Student: The target is the heme NO-binding domain-containing protein from Marinagarivorans: MKGAVFIALNDFVETLYGIDRWEAILAEVNPESGGVYTSVQNYDDAEMVALVHAICKQLGVTRAQALGIFGEYLFGVLNTKYPIFTSLQPDFFKFLACVESIVHTEVRKLFSDVKLPLIVPVETGEHKIVLRYESDRQMCELAEGLIHGAAKFYDVTIKMRQGCCYHQGDDHCLIEVMLV

The starting minibinder is: GFEEIIEAIRNSEDDAEALQAIAEEIQRRIKEEEERGGEGNKEKIKEFERLLFIFLLFIFMRDFL

Computed backbone of the complex, before any changes:
Amino acid sequence: MKGAVFIALNDFVETLYGIDRWEAILAEVNPESGGVYTSVQNYDDAEMVALVHAICKQLGVTRAQALGIFGEYLFGVLNTKYPIFTSLQPDFFKFLACVESIVHTEVRKLFSDVKLPLIVPVETGEHKIVLRYESDRQMCELAEGLIHGAAKFYDVTIKMRQGCCYHQGDDHCLIEVMLV
Amino acid sequence: GFEEIIEAIRNSEDDAEALQAIAEEIQRRIKEEEERGGEGNKEKIKEFERLLFIFLLFIFMRDFL
Repeated sequence: MKGAVFIALNDFVETLYGIDRWEAILAEVNPESGGVYTSVQNYDDAEMVALVHAICKQLGVTRAQALGIFGEYLFGVLNTKYPIFTSLQPDFFKFLACVESIVHTEVRKLFSDVKLPLIVPVETGEHKIVLRYESDRQMCELAEGLIHGAAKFYDVTIKMRQGCCYHQGDDHCLIEVMLV
Repeated sequence: GFEEIIEAIRNSEDDAEALQAIAEEIQRRIKEEEERGGEGNKEKIKEFERLLFIFLLFIFMRDFL
């Protein structure tokens, strides 16, 4: 897993819960990296799992809740640094739906052999979109958090439901997003 | 130019620091063209904006999801 992900996790914990919380997480995990990450370096996935577990333990939240809050935070940071993500797609459902078409049309023109997660609209309606999520990382809770972050930016109220998921033994996740 | 940025992206596929620097450079060029104004600048800005969107989506999907 790239160091950029660990740096983002560090920033998330420090920003929302303070430096003392991050230091307490590191003290519990005692990671091989020492909690010092370089964006370009690869680190063991087990270290990310251990950090997330310690966050859940110390904050009294589930993995789904922690990754959901993290995803919401990440969307805010990404959209603040690069407002172009949302400025080119003024509609919330159009923003969610365009990910697949851009990946298959534009990204594959630049990189022919890149394996990317699948995020595909499988149902689209006026008040509902259903996305199929497939990735070896199985980060559907992070994807849900990102969708919540996007909804907040677009000023829409949503409810989300999983139809199936990796955590139920399935080979993908269905993410249902409903306007309230 | 635009072609130089595309070539840099292709040569930096596995370099997260270089890819981040390219994203920041595209954003900087958009700001410069916005400050200059004019009709030709509008079309160039649109091209850089599309490239930035595609590039950021790629990095984020690859690294986080």

Tutor: Every structure and binding outcome here is predicted by modelling rather than measured.

Student: Binder Asn41 has no steady contact, Phe58 rests against target Val107, Phe111, Val114 and Leu116, and Phe60 against target Leu78 and Leu146. Does Asn41Ser/Phe58Tyr/Phe60Ile bind more tightly or more loosely?

Tutor: More tightly, by prediction, so it becomes the working design. Ser41 stays clear, Tyr58 keeps the same partners and Ile60 retains only Leu78. Binder Phe64 gains target Leu142, so a smaller residue at 60 may let neighbours settle, though no substitution is tested alone.

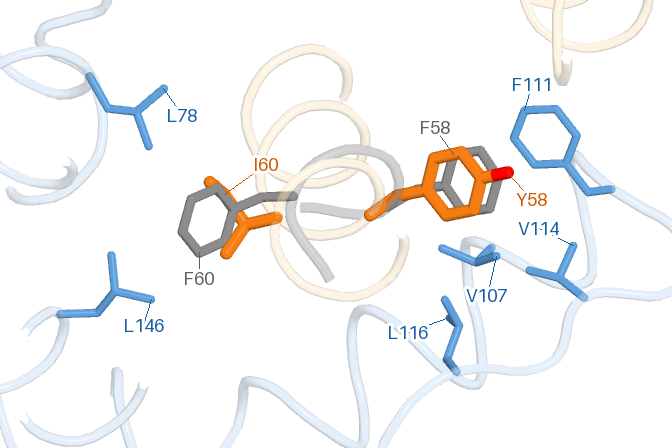
Phe58Tyr/Phe60Ile near target Leu78, Val107 and Phe111, with old side chains gray, new ones orange and target residues blue. These views use one predicted model apiece and draw its polar contacts as dashes; the discussion ignores those that don't recur across predictions.

Student: Binder Ile60 touches target Leu78. Leu65 meets target Leu142, Ala143 and Leu146, its backbone hydrogen-bonding to Tyr133 and Ser135. Will Ile60Leu/Leu65Ile engage the target more strongly?

Tutor: No, about as strongly in the model, so the working design stays. Leu60 keeps Leu78, and Ile65 loses Leu146 but preserves both hydrogen bonds. Swapping these similarly greasy isomers probably disturbs little.

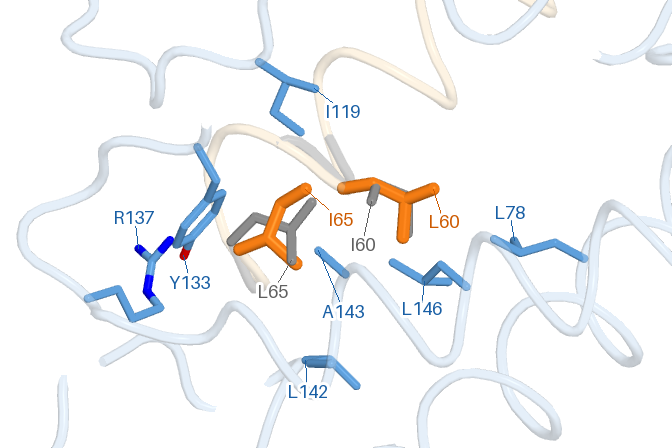
Ile60Leu/Leu65Ile near target Leu78, Leu142 and Leu146.

Student: Label Leu56Val/Arg62Leu/Leu65Trp as gain, loss or neutral. Besides Leu65's contacts, binder Leu56 touches target Tyr82, while Arg62 touches target Leu116 and hydrogen-bonds through its backbone to Arg137.

Tutor: A large predicted loss. The complex is too uncertain to read new contacts. Tryptophan may overfill the space around position 65, but the other substitutions could contribute.

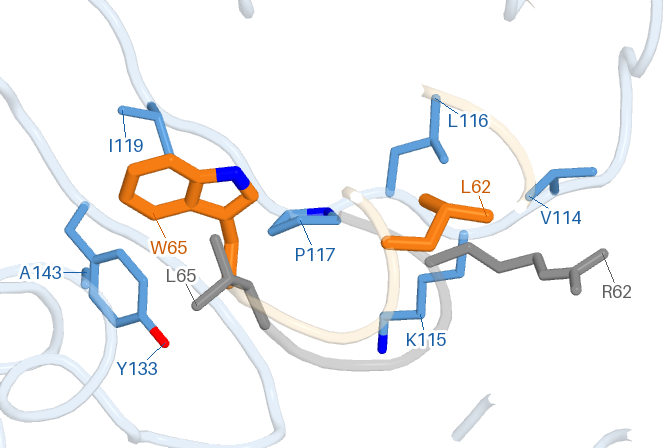
Arg62Leu/Leu65Trp near target Leu116, Pro117 and Tyr133.

Student: Binder Ala16 lies against target Ser39 and Val40, and Leu65 still bonds to target Tyr133 and Ser135. Tell me if Ala16Ile/Leu65Pro compromises binding.

Tutor: Yes, severely, the prediction says, and no reliable arrangement emerges. Proline restricts the backbone and lacks an amide hydrogen, which could upset those bonds. The bulkier Ile16 may also matter.

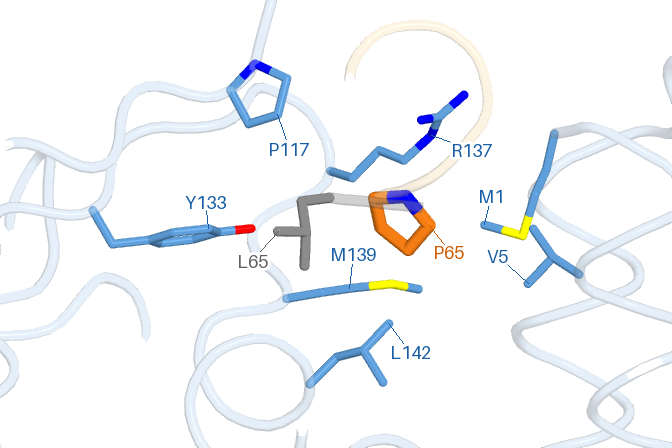
Leu65Pro near target Tyr133, Arg137 and Leu142.

Student: Binder Asp15 grazes target Val40, Ala23 touches target Tyr82, and Lys46 brushes target Leu88. Where does Asp15Asn/Ala23Lys/Lys46Ile land relative to the working design?

Tutor: Far below it in predicted binding. Asn15 and Ile46 make no lasting contact. Lys23 adds a hydrogen bond to Tyr82, while binder Gln27 loses one to target Lys81's backbone. That exchange hardly explains so large a drop.

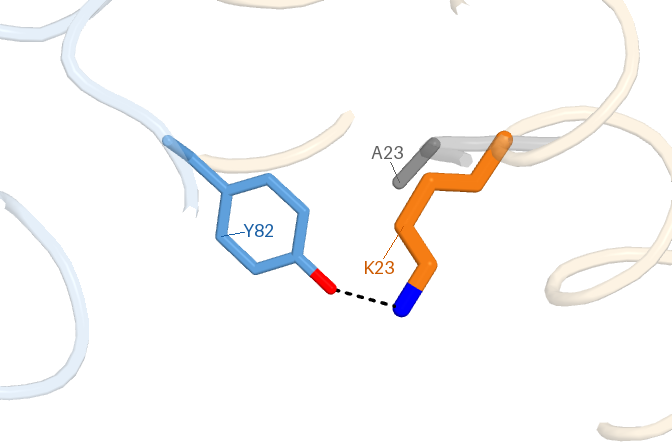
Ala23Lys beside target Tyr82.

Student: Binder Arg10 skims target Lys109, Leu110 and Phe111, and Leu52 sits against target Tyr82 and Ile84. Is Arg10Gly/Leu52Ala tighter or looser?

Tutor: It is predicted to be much looser. Gly10 only grazes Phe111 and Ala52 only grazes Ile84, while binder Gln27 loses target Lys81 and Tyr82. Alanine probably leaves that target loop poorly covered, and glycine may weaken the binder's first helix.

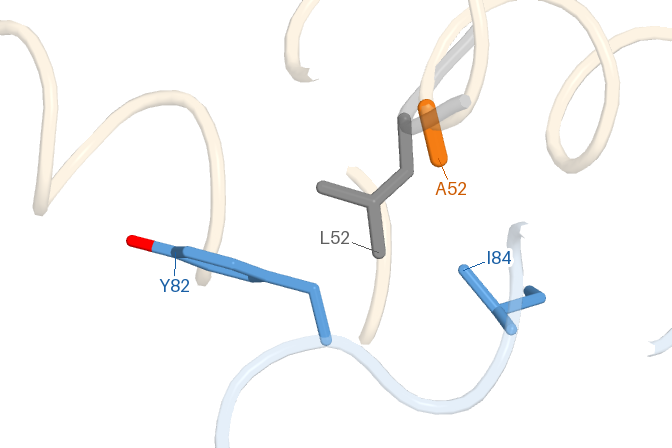
Leu52Ala beside target Tyr82 and Ile84.

Student: Binder Ala16 touches target Ser39 and Val40, and Phe64 nestles among target Val5, Ala8, Leu74 and Leu142. Will Ala16Asp/Phe64Tyr strengthen engagement?

Tutor: Yes, by prediction, and this becomes the working design. Asp16 keeps Val40 and forms a salt bridge with target Lys2, while Tyr64 keeps all four partners. Binder Glu13 also gains a hydrogen bond to target Ser112's backbone. The charge pairing is a plausible cause, though Tyr64 may share the credit.

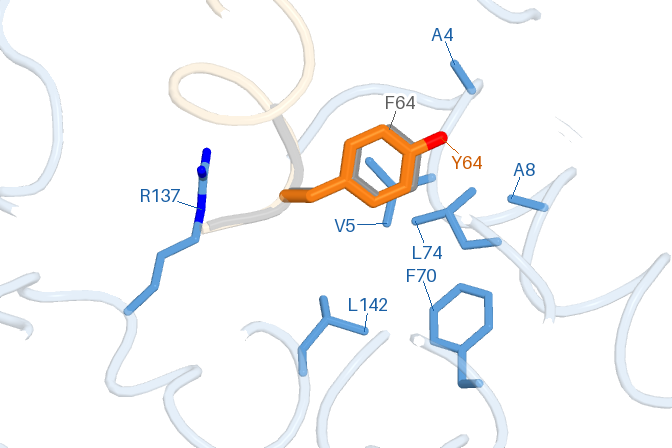
Phe64Tyr among target Val5, Ala8, Leu74 and Leu142.

Student: Binder Phe53 reaches target Phe85, Leu88, Phe95, Cys98 and Ile102, and Ile60 touches target Leu78. Is Phe53Leu/Ile60Val a gain, a loss or neutral?

Tutor: A predicted loss. Leu53 retains only Phe85 and Ile102, and Val60 scarcely reaches Leu78 or target Leu146. Both side chains shrink, probably leaving hydrophobic space unfilled.

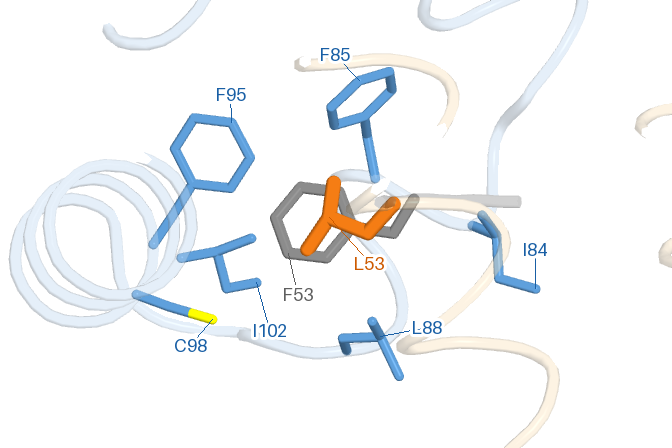
Phe53Leu near target Phe85, Phe95, Cys98 and Ile102.

Student: Binder Ile54 touches target Glu106 and Val107; Tyr58, target Val107, Phe111 and Leu116; and Met61, target Val103, Pro117 and Ile119. Does Ile54Thr/Tyr58His/Met61Phe compromise binding?

Tutor: Yes, badly, in the model. Thr54 adds target Leu110 and Phe61 adds target Val99, while His58 loses Leu116. Despite the additions, threonine and histidine bring polarity to a largely greasy surface, and a rigid ring may fit less well than flexible methionine.

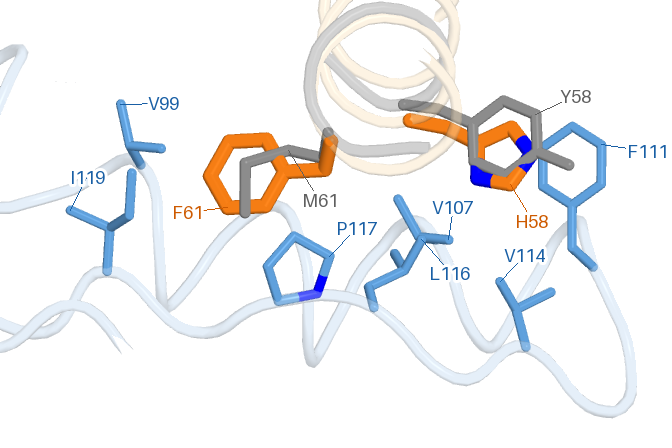
Tyr58His/Met61Phe near target Val107, Phe111, Pro117 and Ile119.

Student: Binder Asp63 touches target Lys2 and bonds through its backbone to Arg137, while Leu65 lies against target Leu142, Ala143 and Leu146. Where does Asp63Gly/Leu65Trp land?

Tutor: Far below the working design, by prediction, with no dependable placement. Both variants carrying Trp65 behave this way, which suggests crowding, although Gly63 could also loosen the helix end.

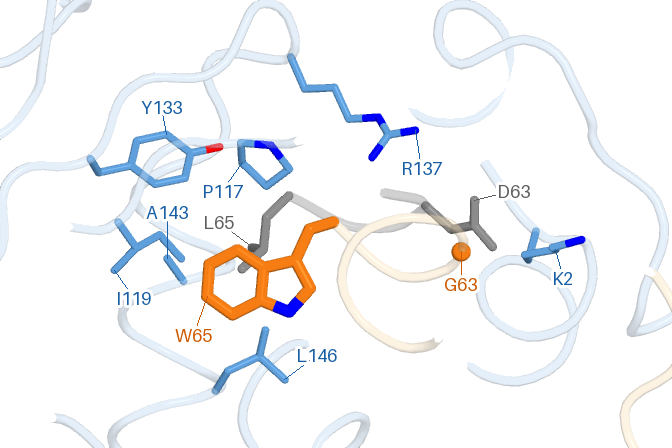
Asp63Gly/Leu65Trp near target Lys2, Tyr133 and Arg137.

Student: Binder Arg10 brushes target Lys109 and Leu110, Leu19 touches target Phe111, and Gln27 meets target Tyr82 and hydrogen-bonds to Lys81's backbone. Does Arg10Val/Leu19Trp/Gln27Asn tighten or loosen binding?

Tutor: It is expected to loosen it greatly, and the modelled contacts cannot be trusted. Asparagine may be too short to reach Lys81, or tryptophan too bulky beside Phe111.

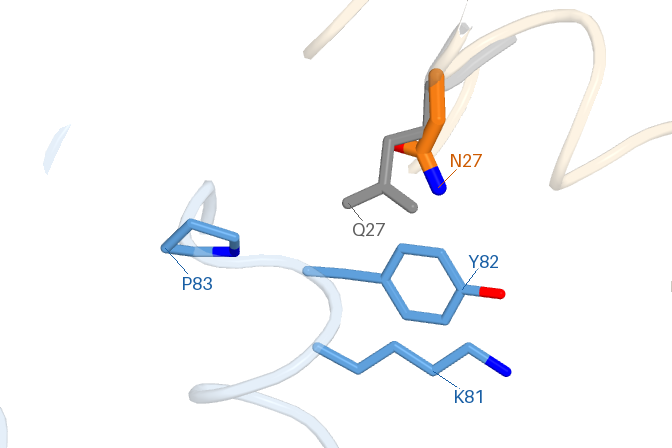
Gln27Asn, overlaid on the earlier design's pose, near target Lys81, Tyr82 and Pro83.

Student: Binder Glu49 touches target Ile84 and Leu88; Leu56, target Leu78 and Tyr82; and Leu65, target Leu142, Ala143 and Leu146. Will Glu49Ala/Leu56Asp/Leu65Val engage more strongly?

Tutor: No, far less strongly, as computed. Ala49 just brushes Ile84, and Asp56 lies against target Tyr82 and Phe85, where shielding its charge from water is probably costly. Val65 keeps its backbone bonds but trades those three hydrophobic partners for target Pro117.

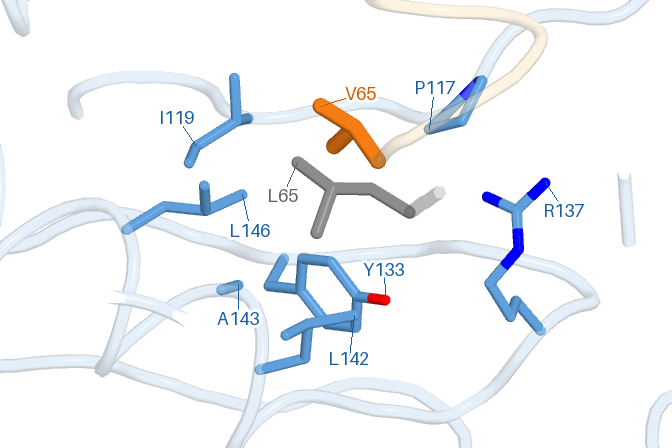
Leu65Val near target Pro117, Leu142, Ala143 and Leu146.

Student: Binder Glu13 touches target Phe111 and hydrogen-bonds to Ser112's backbone. Leu56 meets target Leu78 and Tyr82, and Tyr58 meets target Val107, Phe111 and Leu116. How would you label Glu13Gly/Leu56Phe/Tyr58Phe?

Tutor: A predicted gain, making it the working design. Gly13 gives up the hydrogen bond, and the restored Phe58 swaps Leu116 for target Val114. Phe56 reaches target Phe75, Leu78, Asn79 and Ile84. Its ring plausibly fills that space better, though its effect is not isolated.

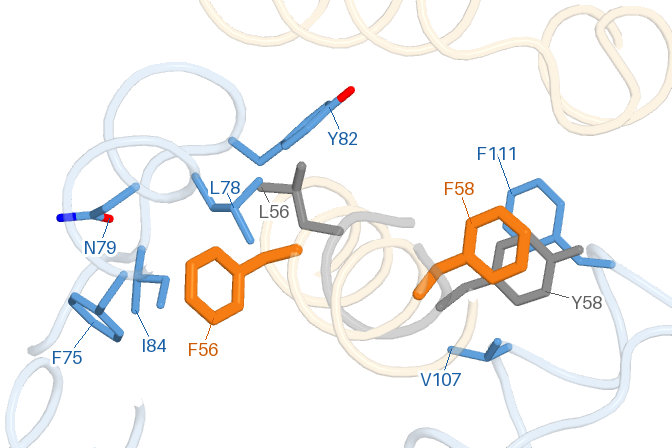
Leu56Phe/Tyr58Phe near target Phe75, Leu78, Ile84 and Phe111.

Student: Binder Leu19 touches target Phe111, Ala23 touches target Tyr82, and Phe56 has those new partners. Tell me if Leu19Phe/Ala23Val/Phe56Ile compromises binding.

Tutor: Yes, the predicted drop is large. Phe19 loses steady contact, Val23 stays on Tyr82, and Ile56 touches target Tyr82 and Phe85 in place of the ring's partners. That fits a need for greater reach at 56, although the other substitutions may count too.

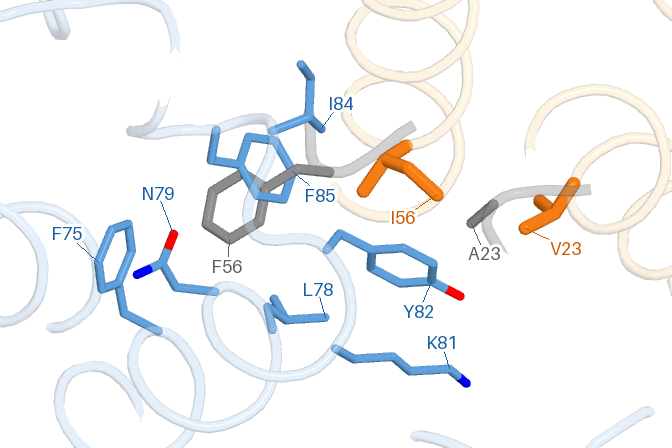
Ala23Val/Phe56Ile near target Phe75, Leu78, Tyr82 and Phe85.

Student: Binder Met61 lies against target Val103, Pro117 and Ile119, while Asp63 now only skims target Lys2, Val5 and Arg137. Where does Met61Ile/Asp63Trp land?

Tutor: Far below the working design in the prediction, without a credible bound structure. Branched isoleucine may fit poorly where methionine extends, and tryptophan replaces a small acid with bulk near two positive target residues.

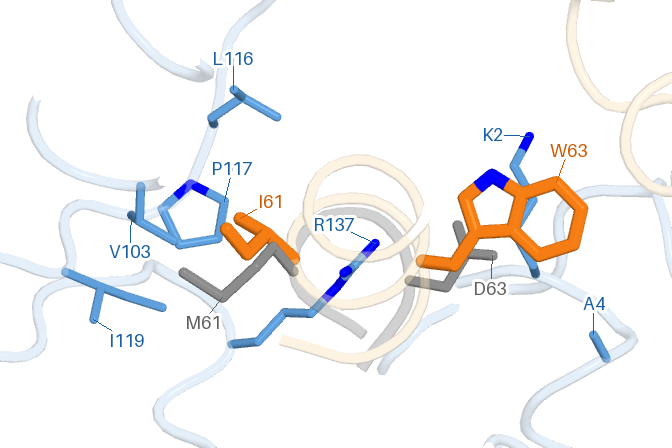
Met61Ile/Asp63Trp near target Lys2, Pro117, Ile119 and Arg137.

Student: Which design is best overall?

Tutor: The one carrying Glu13Gly/Ala16Asp/Asn41Ser/Leu56Phe/Phe60Ile/Phe64Tyr, predicted to bind far better than the start, with a confidently modelled interface: GFEEIIEAIRNSGDDDEALQAIAEEIQRRIKEEEERGGEGSKEKIKEFERLLFIFFLFIIMRDYL

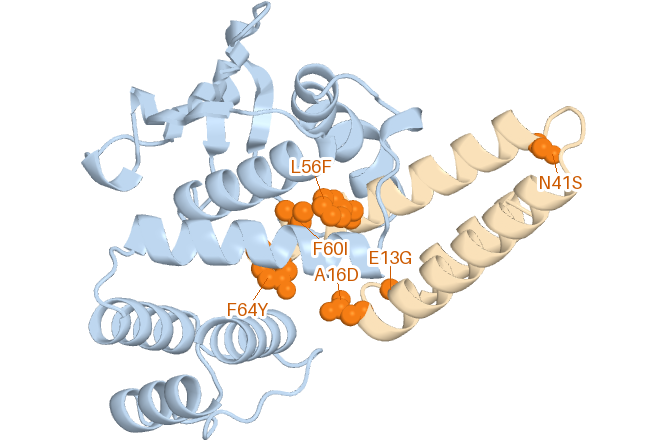
The final complex, with the target pale blue, the binder pale orange and side chains that differ from the start as orange spheres.

Student: What does this target want from a binder?

Tutor: The predictions favor a hydrophobic third helix with well-sized side chains, though grouped substitutions make each preference an inference. Phenylalanine suits binder position 53, by target Phe95, Cys98 and Ile102, and position 56, by target Phe75 and Leu78. Position 58 takes phenylalanine or tyrosine against target Val107 and Phe111, and 64 takes either near target Val5 and Leu74.

Between the rings, they favor isoleucine at 54, isoleucine or leucine at 60, and methionine at 61. Leucine at 52 covers the target loop around Pro83, and leucine or isoleucine at 65 meets target Leu142 while its backbone bonds to Tyr133 and Ser135. An acid near target Lys2 may help, although in the final model binder Asp14 makes that salt bridge rather than Asp16.

The predictions argue against shrinking binder positions 52 or 53, putting polar or charged residues at 54, 56 or 58, enlarging 19 or 23, and placing tryptophan or proline at the binder's tail.